Scientist: How does this minibinder sit on the cell division protein ZapB from Helicobacter pylori?

Target: MTSYQKLNEKCDKLQIENAKLKSKNRKLKSEVKQLKCENRKLRNDFDEFQNKTEYRLSRLENKENGVECTPISDVRYIVS

Starting binder: LRAQMRRLRRRINSIGRALDRIERATDLAERSSGRPDLLIVRSRRRSVRLTKIALANAVRSFRSIRRTLAEIEAAAN

In silico complex, binder last:
Amino acid sequence: MTSYQKLNEKCDKLQIENAKLKSKNRKLKSEVKQLKCENRKLRNDFDEFQNKTEYRLSRLENKENGVECTPISDVRYIVS
Amino acid sequence: LRAQMRRLRRRINSIGRALDRIERATDLAERSSGRPDLLIVRSRRRSVRLTKIALANAVRSFRSIRRTLAEIEAAAN
């Protein structure tokens, strides 16, 4: 076997291994894009929930205290 | 419940940053004329797997928060 034949075989093997690793990297890139899409959807759903939830929590806090939320209060004493 | 929502928001944002880092690394590797490194590819695969688990946990945490709010509202009746 000549020196040129040995070198050609090594180049072929390296080229095949390089292609395999590049294919694995492309698969990872595709999976990351899918996960980014899922995380973005979760964030949008969470933001919508958080915006709506603030009003619901505020109403629950006012109902629990028995005081209607007004910016100017007309103070009434509760006679026991 | 507000504290749980703040923690979940931070976790979702952290997952997003981790995915952005992995995406940049895969893009750089794709453009590089250098030799691919098996150990680096394995490390990226592990990072993706861990991030996927973290995302699943965030989804479960969000469902738990929704359930907790519904219970509080029902108790206020």

Colleague: Its two helices lie along a helical stretch of the target, covering Leu21, Leu28, Val32, Leu35, Leu42, Phe46 and Phe49, with salt bridges alongside. These structures and their effects on binding are computed, not measured. Swapped residues are always the binder's, and the partners they touch are the target's.

Scientist: Take Met5 to Gly, Arg9 to His and Ala58 to His. Met5 meets Phe46, Phe49, Gln50 and Thr53; Arg9 contacts Phe46, Asp47 and Gln50; Ala58 grazes Leu42.

Colleague: That is a poorer predicted binder, so it is dropped. Gly5 only brushes Phe46, His9 keeps Phe46 but loses its polar partners, and His58 adds nothing. Uncovering the aromatic patch may be the cost.

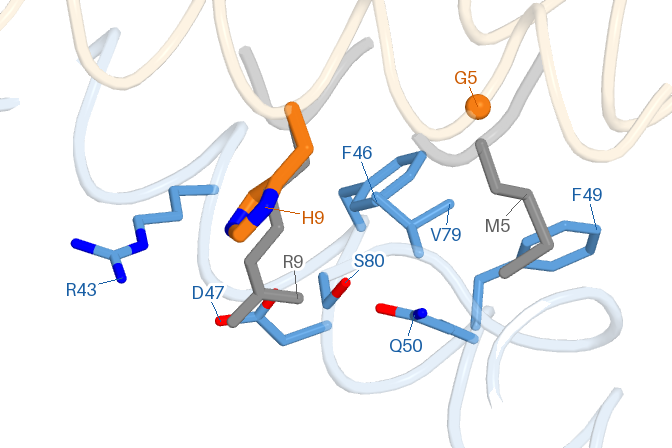
Arg9 to His and Met5 to Gly near Phe46, Phe49 and Gln50, with old side chains gray, new ones orange and target residues blue. Dashes in these pictures mark polar contacts in a single prediction; the description keeps to bonds found in a majority of the models.

Scientist: What about Asp27 to Leu, Ala58 to Ile and Phe62 to Tyr? Asp27 pairs with Lys29, and Phe62 rests against Leu42, Asp45, Phe46 and Phe49.

Colleague: By the model, it is less likely to bind, and the start stands. Tyr62 adds hydrogen bonding to Asp45, but Leu27 forfeits the salt bridge and Ile58 still just skims Leu42. The lost charge pair or extra bulk could be responsible.

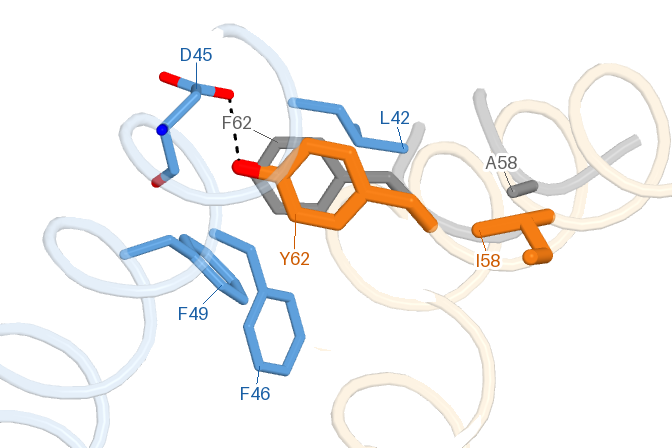
Phe62 to Tyr and Ala58 to Ile beside Leu42, Asp45, Phe46 and Phe49.

Scientist: And Arg45 to Glu with Leu69 to Phe? Arg45 touches Leu28, and Leu69 touches Phe49 and Thr53.

Colleague: This gives a better predicted binder, and both swaps carry forward. Glu45 keeps Leu28, while Phe69 also reaches Arg56 and Leu57. The ring covers more surface, and an acid may suit the lysine-rich region around Leu28, but their effects cannot be separated.

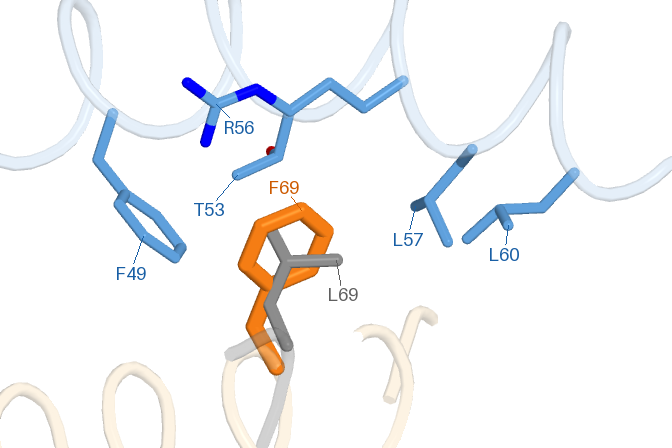
Leu69 to Phe among Phe49, Thr53, Arg56 and Leu57.

Scientist: Next come Asn13 to Asp, Asp37 to Leu and Arg44 to Ile. Asn13 hydrogen-bonds to Arg43, Asp37 grazes Leu21, and Arg44 brushes Asn25 and Leu28.

Colleague: The model makes this more likely to bind, and it becomes the best design so far. Asp13 forms a salt bridge with Arg43, Leu37 settles against Asn18, Leu21 and Lys22, and Ile44 meets Leu28. Nonpolar side chains plausibly suit those target leucines better than charges do, though the credit belongs to the set.

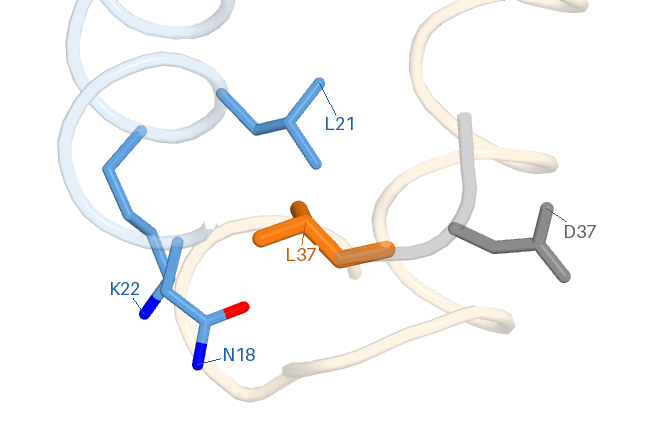
Asp37 to Leu by Asn18, Leu21 and Lys22, with the old binder overlaid on the new pose.

Scientist: From there, Ile22 to Val, Leu55 to Lys and Arg66 to Gln? They touch Val32, Asn39 and Phe49, respectively.

Colleague: Predicted binding is about the same, and level variants are not kept. Val22 and Gln66 retain their partners, while Lys55 trades Asn39 for a salt bridge with Glu38, perhaps an even exchange.

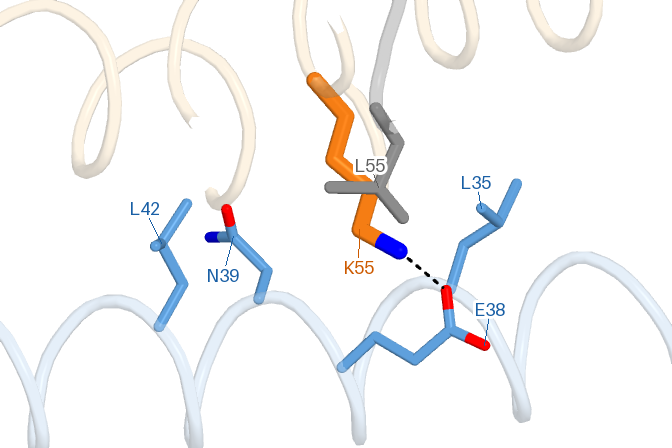
Leu55 to Lys near Glu38 and Asn39.

Scientist: How about Ile15 to Val, against Asn39, with Arg66 to Lys, against Phe49?

Colleague: It is an equally good predicted binder. Both conservative swaps preserve their contacts, and losing the hydrogen bond from binder Arg9 to Gln50 seems to matter little.

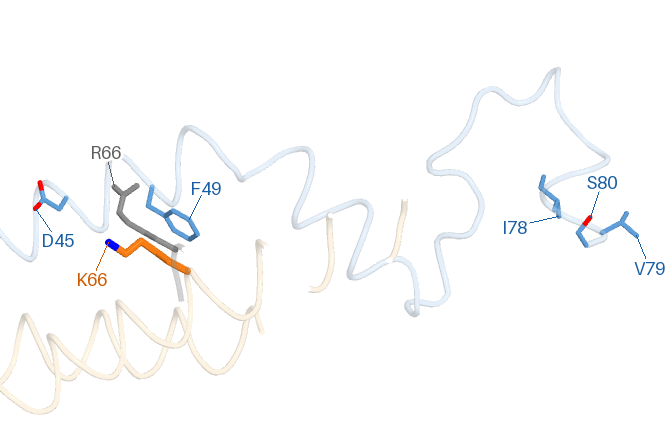
Arg66 to Lys beside Asp45 and Phe49.

Scientist: Consider Ile12 to Met, Glu45 to Asp and Glu73 to Lys. Ile12 meets Asn39, Leu42, Arg43 and Phe46; Glu45 touches Leu28 and now pairs with Lys24; Glu73 pairs with Arg56.

Colleague: The prediction hardly moves. Met12 and Asp45 keep the same partners. Lys73 puts like charges together at Arg56, suggesting that this outlying salt bridge is dispensable.

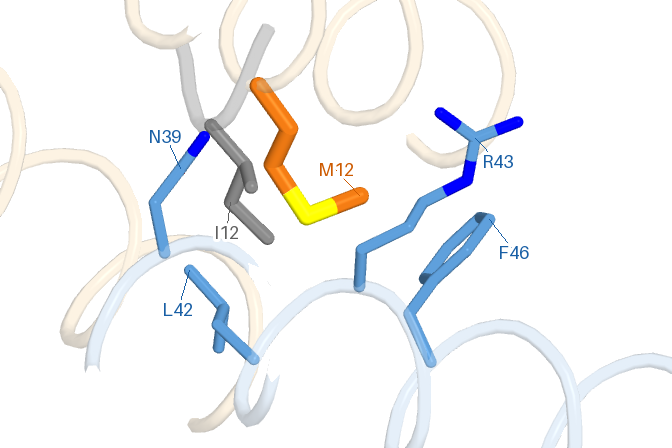
Ile12 to Met among Asn39, Leu42, Arg43 and Phe46.

Scientist: Then Glu30 to Tyr and Arg66 to Glu? Glu30 pairs with Lys29 and has a backbone hydrogen bond to Lys22; Arg66 lies on Phe49.

Colleague: It is neither more nor less likely to bind, by the model. Tyr30 keeps only the backbone bond. Glu66 still touches Phe49, so that contact probably depends little on charge.

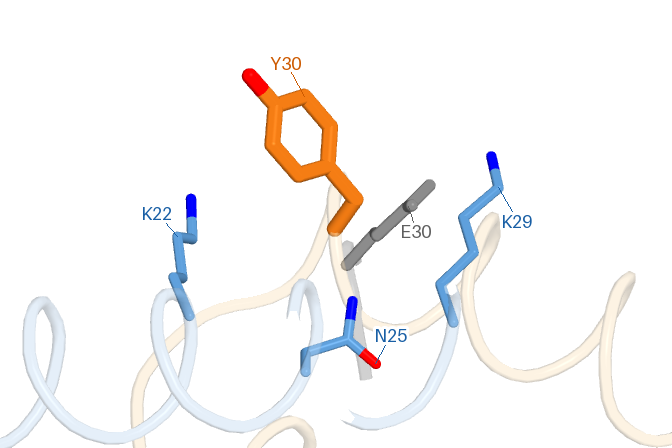
Glu30 to Tyr near Lys22, Asn25 and Lys29.

Scientist: What of Asp20 to Asn, Ile44 to Phe and Glu73 to Gln? The acids pair with Lys36 and Arg56, and Ile44 sits against Leu28.

Colleague: A poorer predicted binder results, and it is set aside. Asn20 hydrogen-bonds to Lys36, Gln73 scarcely reaches Arg56, and Phe44 has no stable contact. Since Glu73 proved replaceable earlier, a ring fitting badly by Leu28 is a reasonable suspect.

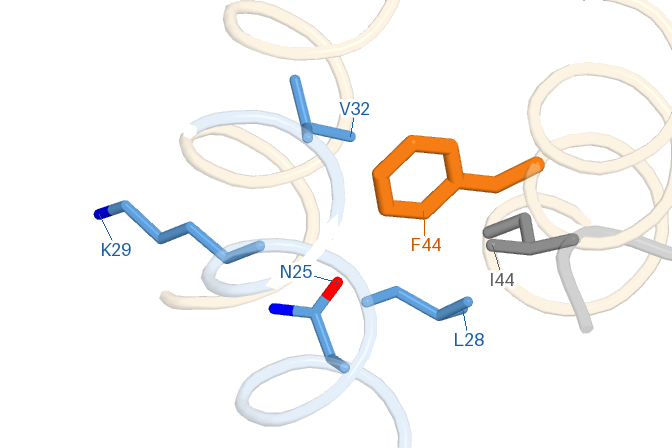
Ile44 to Phe near Asn25, Leu28 and Val32.

Scientist: Now Ile12 to Asn, Thr26 to Asp and Val59 to Trp. Ile12 lies by Leu42 and Phe46, Thr26 meets Asn25 and Lys29, and Val59 touches Leu42.

Colleague: Predicted binding holds level. Asn12 loses Phe46 but adds hydrogen bonding to Asn39, Asp26 keeps its partners, and Trp59 extends to Glu38 and Lys41. Gains may offset the loss.

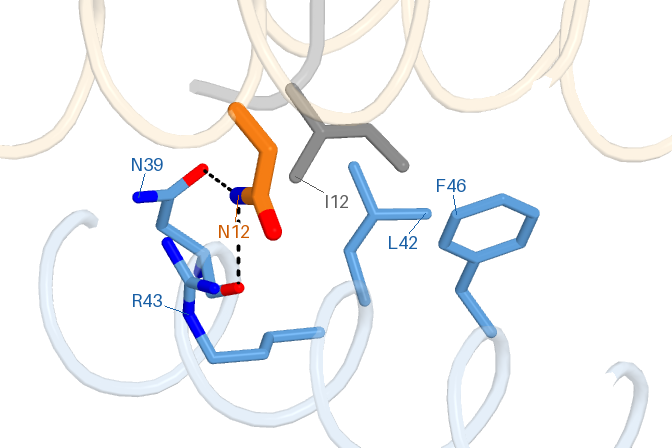
Ile12 to Asn beside Asn39, Leu42 and Phe46.

Scientist: And Arg2 to Glu with Phe69 to Glu? Arg2 pairs with Glu54 and touches Leu57; Phe69 covers Phe49, Thr53 and Arg56.

Colleague: The model sees no real difference. Glu2 loses steady contact, while Glu69 keeps Phe49 and forms a salt bridge with Arg56. A ring is apparently not essential there.

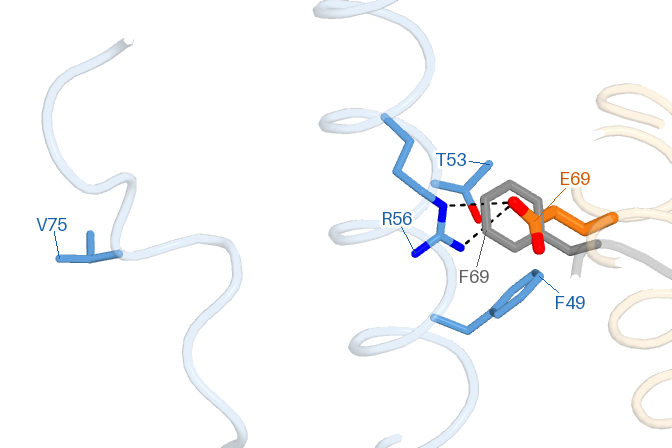
Phe69 to Glu near Phe49, Thr53 and Arg56.

Scientist: Suppose we take Ile12 to Ala, Leu19 to Ser and Ala29 to Gly. Ile12 borders Leu42, Arg43 and Phe46, Leu19 meets Leu35 and Lys36, and Ala29 touches Asn25.

Colleague: It remains a comparable predicted binder. Ala12 keeps only its backbone bond to Asn39, Ser19 retains Lys36, and the Gly29 backbone bonds to Lys22. The contacts don't explain why so much trimming is tolerated.

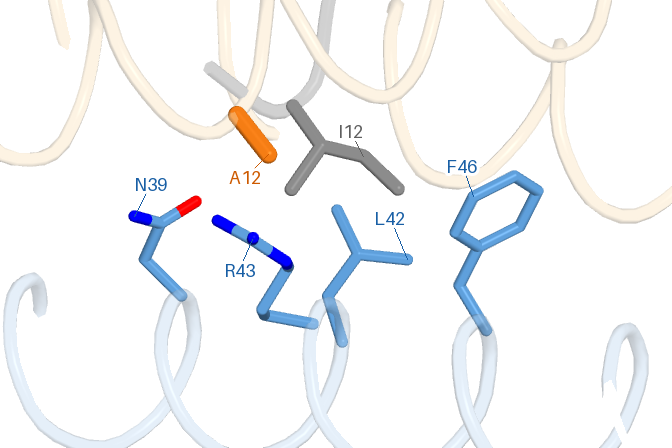
Ile12 to Ala by Asn39, Leu42, Arg43 and Phe46.

Scientist: What about Thr26 to Glu, Glu30 to His and Glu73 to Asp? Thr26 meets Asn25 and Lys29, while the acids pair with Lys29 and Arg56.

Colleague: Its predicted chance of binding is similar. Glu26 reaches Val32 and bonds to the Lys29 backbone, possibly compensating for the salt bridge His30 lacks. Asp73 still pairs with Arg56.

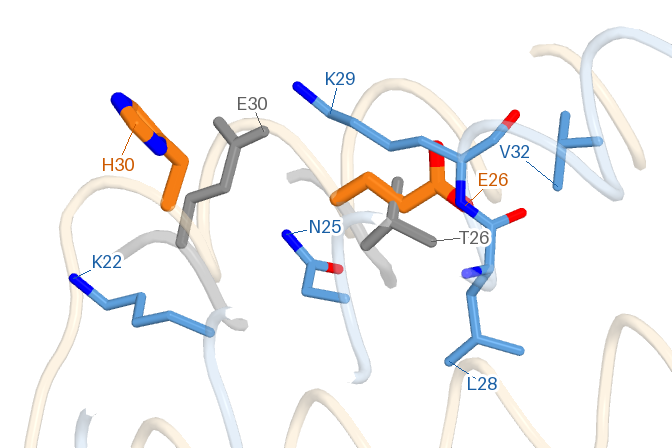
Thr26 to Glu and Glu30 to His near Lys22, Asn25, Lys29 and Val32.

Scientist: Asp13 to Met and Glu23 to Lys? Those acids pair with Arg43 and Lys36.

Colleague: The prediction is essentially unchanged. Met13 rests against Arg43, and Lys23 sits by the like-charged Lys29. Neither salt bridge looks necessary.

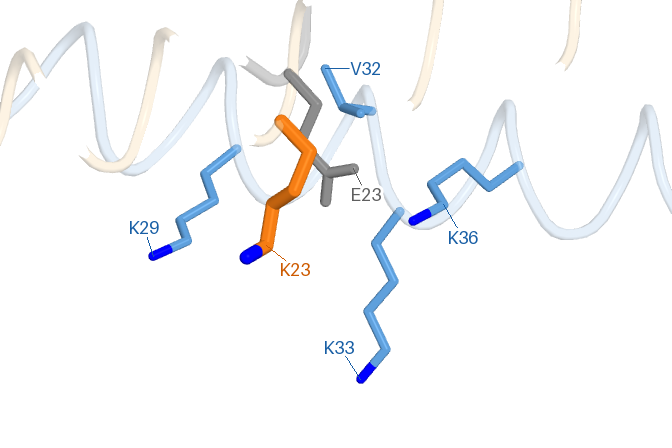
Glu23 to Lys near Lys29, Lys33 and Lys36.

Scientist: Take Arg9 to Phe, Glu30 to Leu and Leu38 to Tyr. Arg9 contacts Arg43, Phe46 and Gln50, Glu30 pairs with Lys29, and Leu38 touches Leu21.

Colleague: This is no better or poorer as a predicted binder. Phe9 keeps Arg43 and Phe46, Leu30 loses the salt bridge, and Tyr38 stays on Leu21. Relieving repulsion at Arg43 may balance the lost polar contacts.

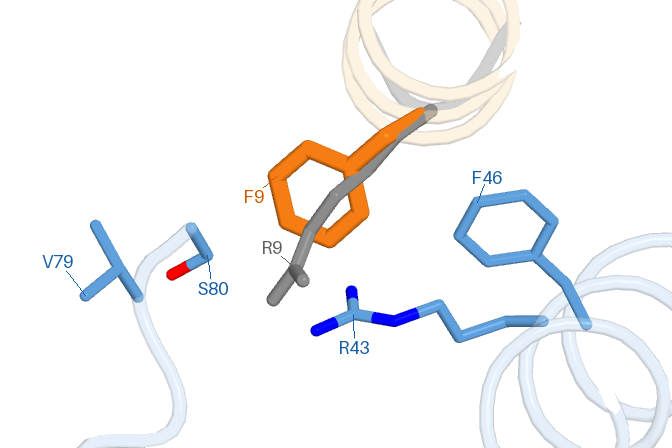
Arg9 to Phe beside Arg43 and Phe46, with the old binder overlaid on the new pose.

Scientist: And Leu19 to Phe, Leu55 to Tyr and Glu73 to Lys? Leu19 touches Leu35 and Lys36, Leu55 meets Asn39, and Glu73 pairs with Arg56.

Colleague: By the model, it is about as likely to bind. Phe19 adds Val32 and Asn39, Tyr55 adds Glu38 and Leu42, and Lys73 again faces a like charge. Wider coverage brings no evident net gain.

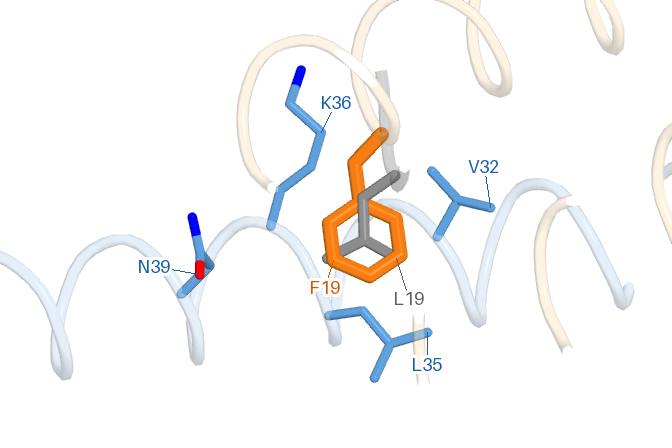
Leu19 to Phe among Val32, Leu35, Lys36 and Asn39.

Scientist: How about Asp20 to Gly, Glu23 to Gln and Leu55 to Met? Both acids pair with Lys36, and Leu55 touches Asn39.

Colleague: Predicted binding stays put. Gly20 loses contact and Gln23 only skims the surface, while Met55 adds Glu38 and Leu42. Charge pairing with Lys36 seems optional, which strengthens the earlier suspicion of Phe44.

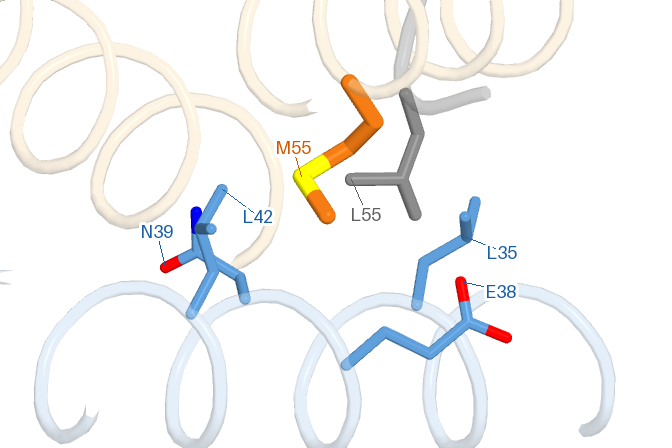
Leu55 to Met near Glu38, Asn39 and Leu42.

Scientist: Then Arg9 to Leu, Glu23 to Asp and Glu30 to Arg? Arg9 meets Arg43, Phe46 and Gln50; the acids pair with Lys36 and Lys29.

Colleague: The model rates it much the same. Leu9 keeps Arg43 and Phe46. Asp23 pairs with both lysines, perhaps covering for Arg30, which retains just its backbone bond to Lys22.

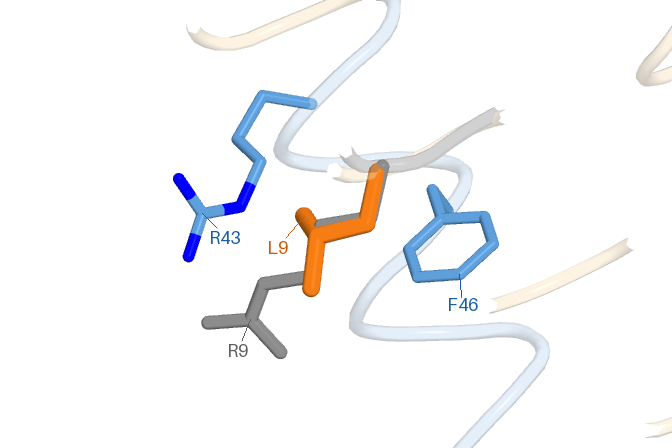
Arg9 to Leu by Arg43 and Phe46, with the old binder overlaid on the new pose.

Scientist: Consider Glu23 to Lys, Lys52 to Met and Phe62 to Leu. Glu23 pairs with Lys36, Lys52 pairs with Glu31 and touches Leu35, and Phe62 spans Leu42, Asp45, Phe46 and Phe49.

Colleague: It is a similar predicted binder. Both salt bridges go, and Lys23 approaches Lys29. Met52 keeps Leu35 and Leu62 loses only Phe49, so the remaining nonpolar contact may suffice.

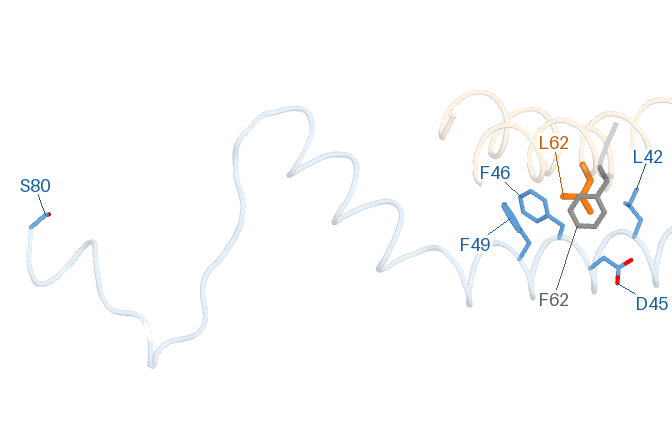
Phe62 to Leu among Leu42, Asp45, Phe46 and Phe49.

Scientist: Which design is best overall?

Colleague: The one carrying Asn13 to Asp, Asp37 to Leu, Arg44 to Ile, Arg45 to Glu and Leu69 to Phe. It is a far better predicted binder than the start, with a confidently modelled interface.

Final binder: LRAQMRRLRRRIDSIGRALDRIERATDLAERSSGRPLLLIVRSIERSVRLTKIALANAVRSFRSIRRTFAEIEAAAN

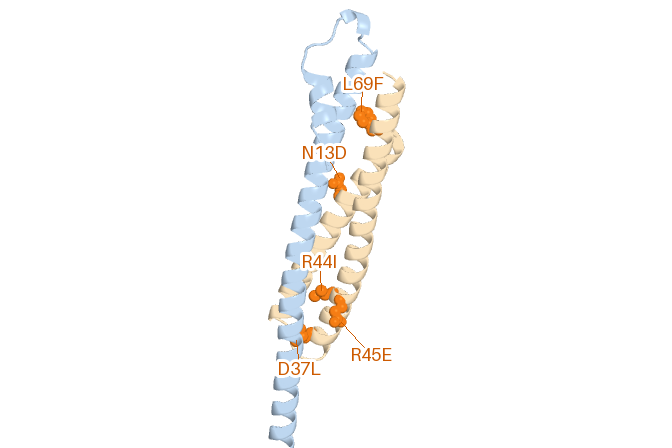
The whole final complex, with the target pale blue, the binder pale orange and side chains differing from the start as orange spheres.

Scientist: So what does this target want?

Colleague: The predictions favor nonpolar cover along its helix: binder Leu37 and Ile44 over target Leu21 and Leu28, and binder Met5 with Phe or Leu at 62 over the patch around target Phe46. An acid suits binder position 45, near target Lys24, and Phe or Glu serves at 69. Most salt bridges tested appear dispensable, and binder positions 9, 12, 19, 55 and 66 accept varied side chains.

The predictions argue against charged residues at binder positions 37 and 44, a ring at 44, glycine at 5 and extra bulk at 58. Pairing Leu27 with Tyr62 also warrants caution. Each warning comes from grouped swaps, so none is isolated.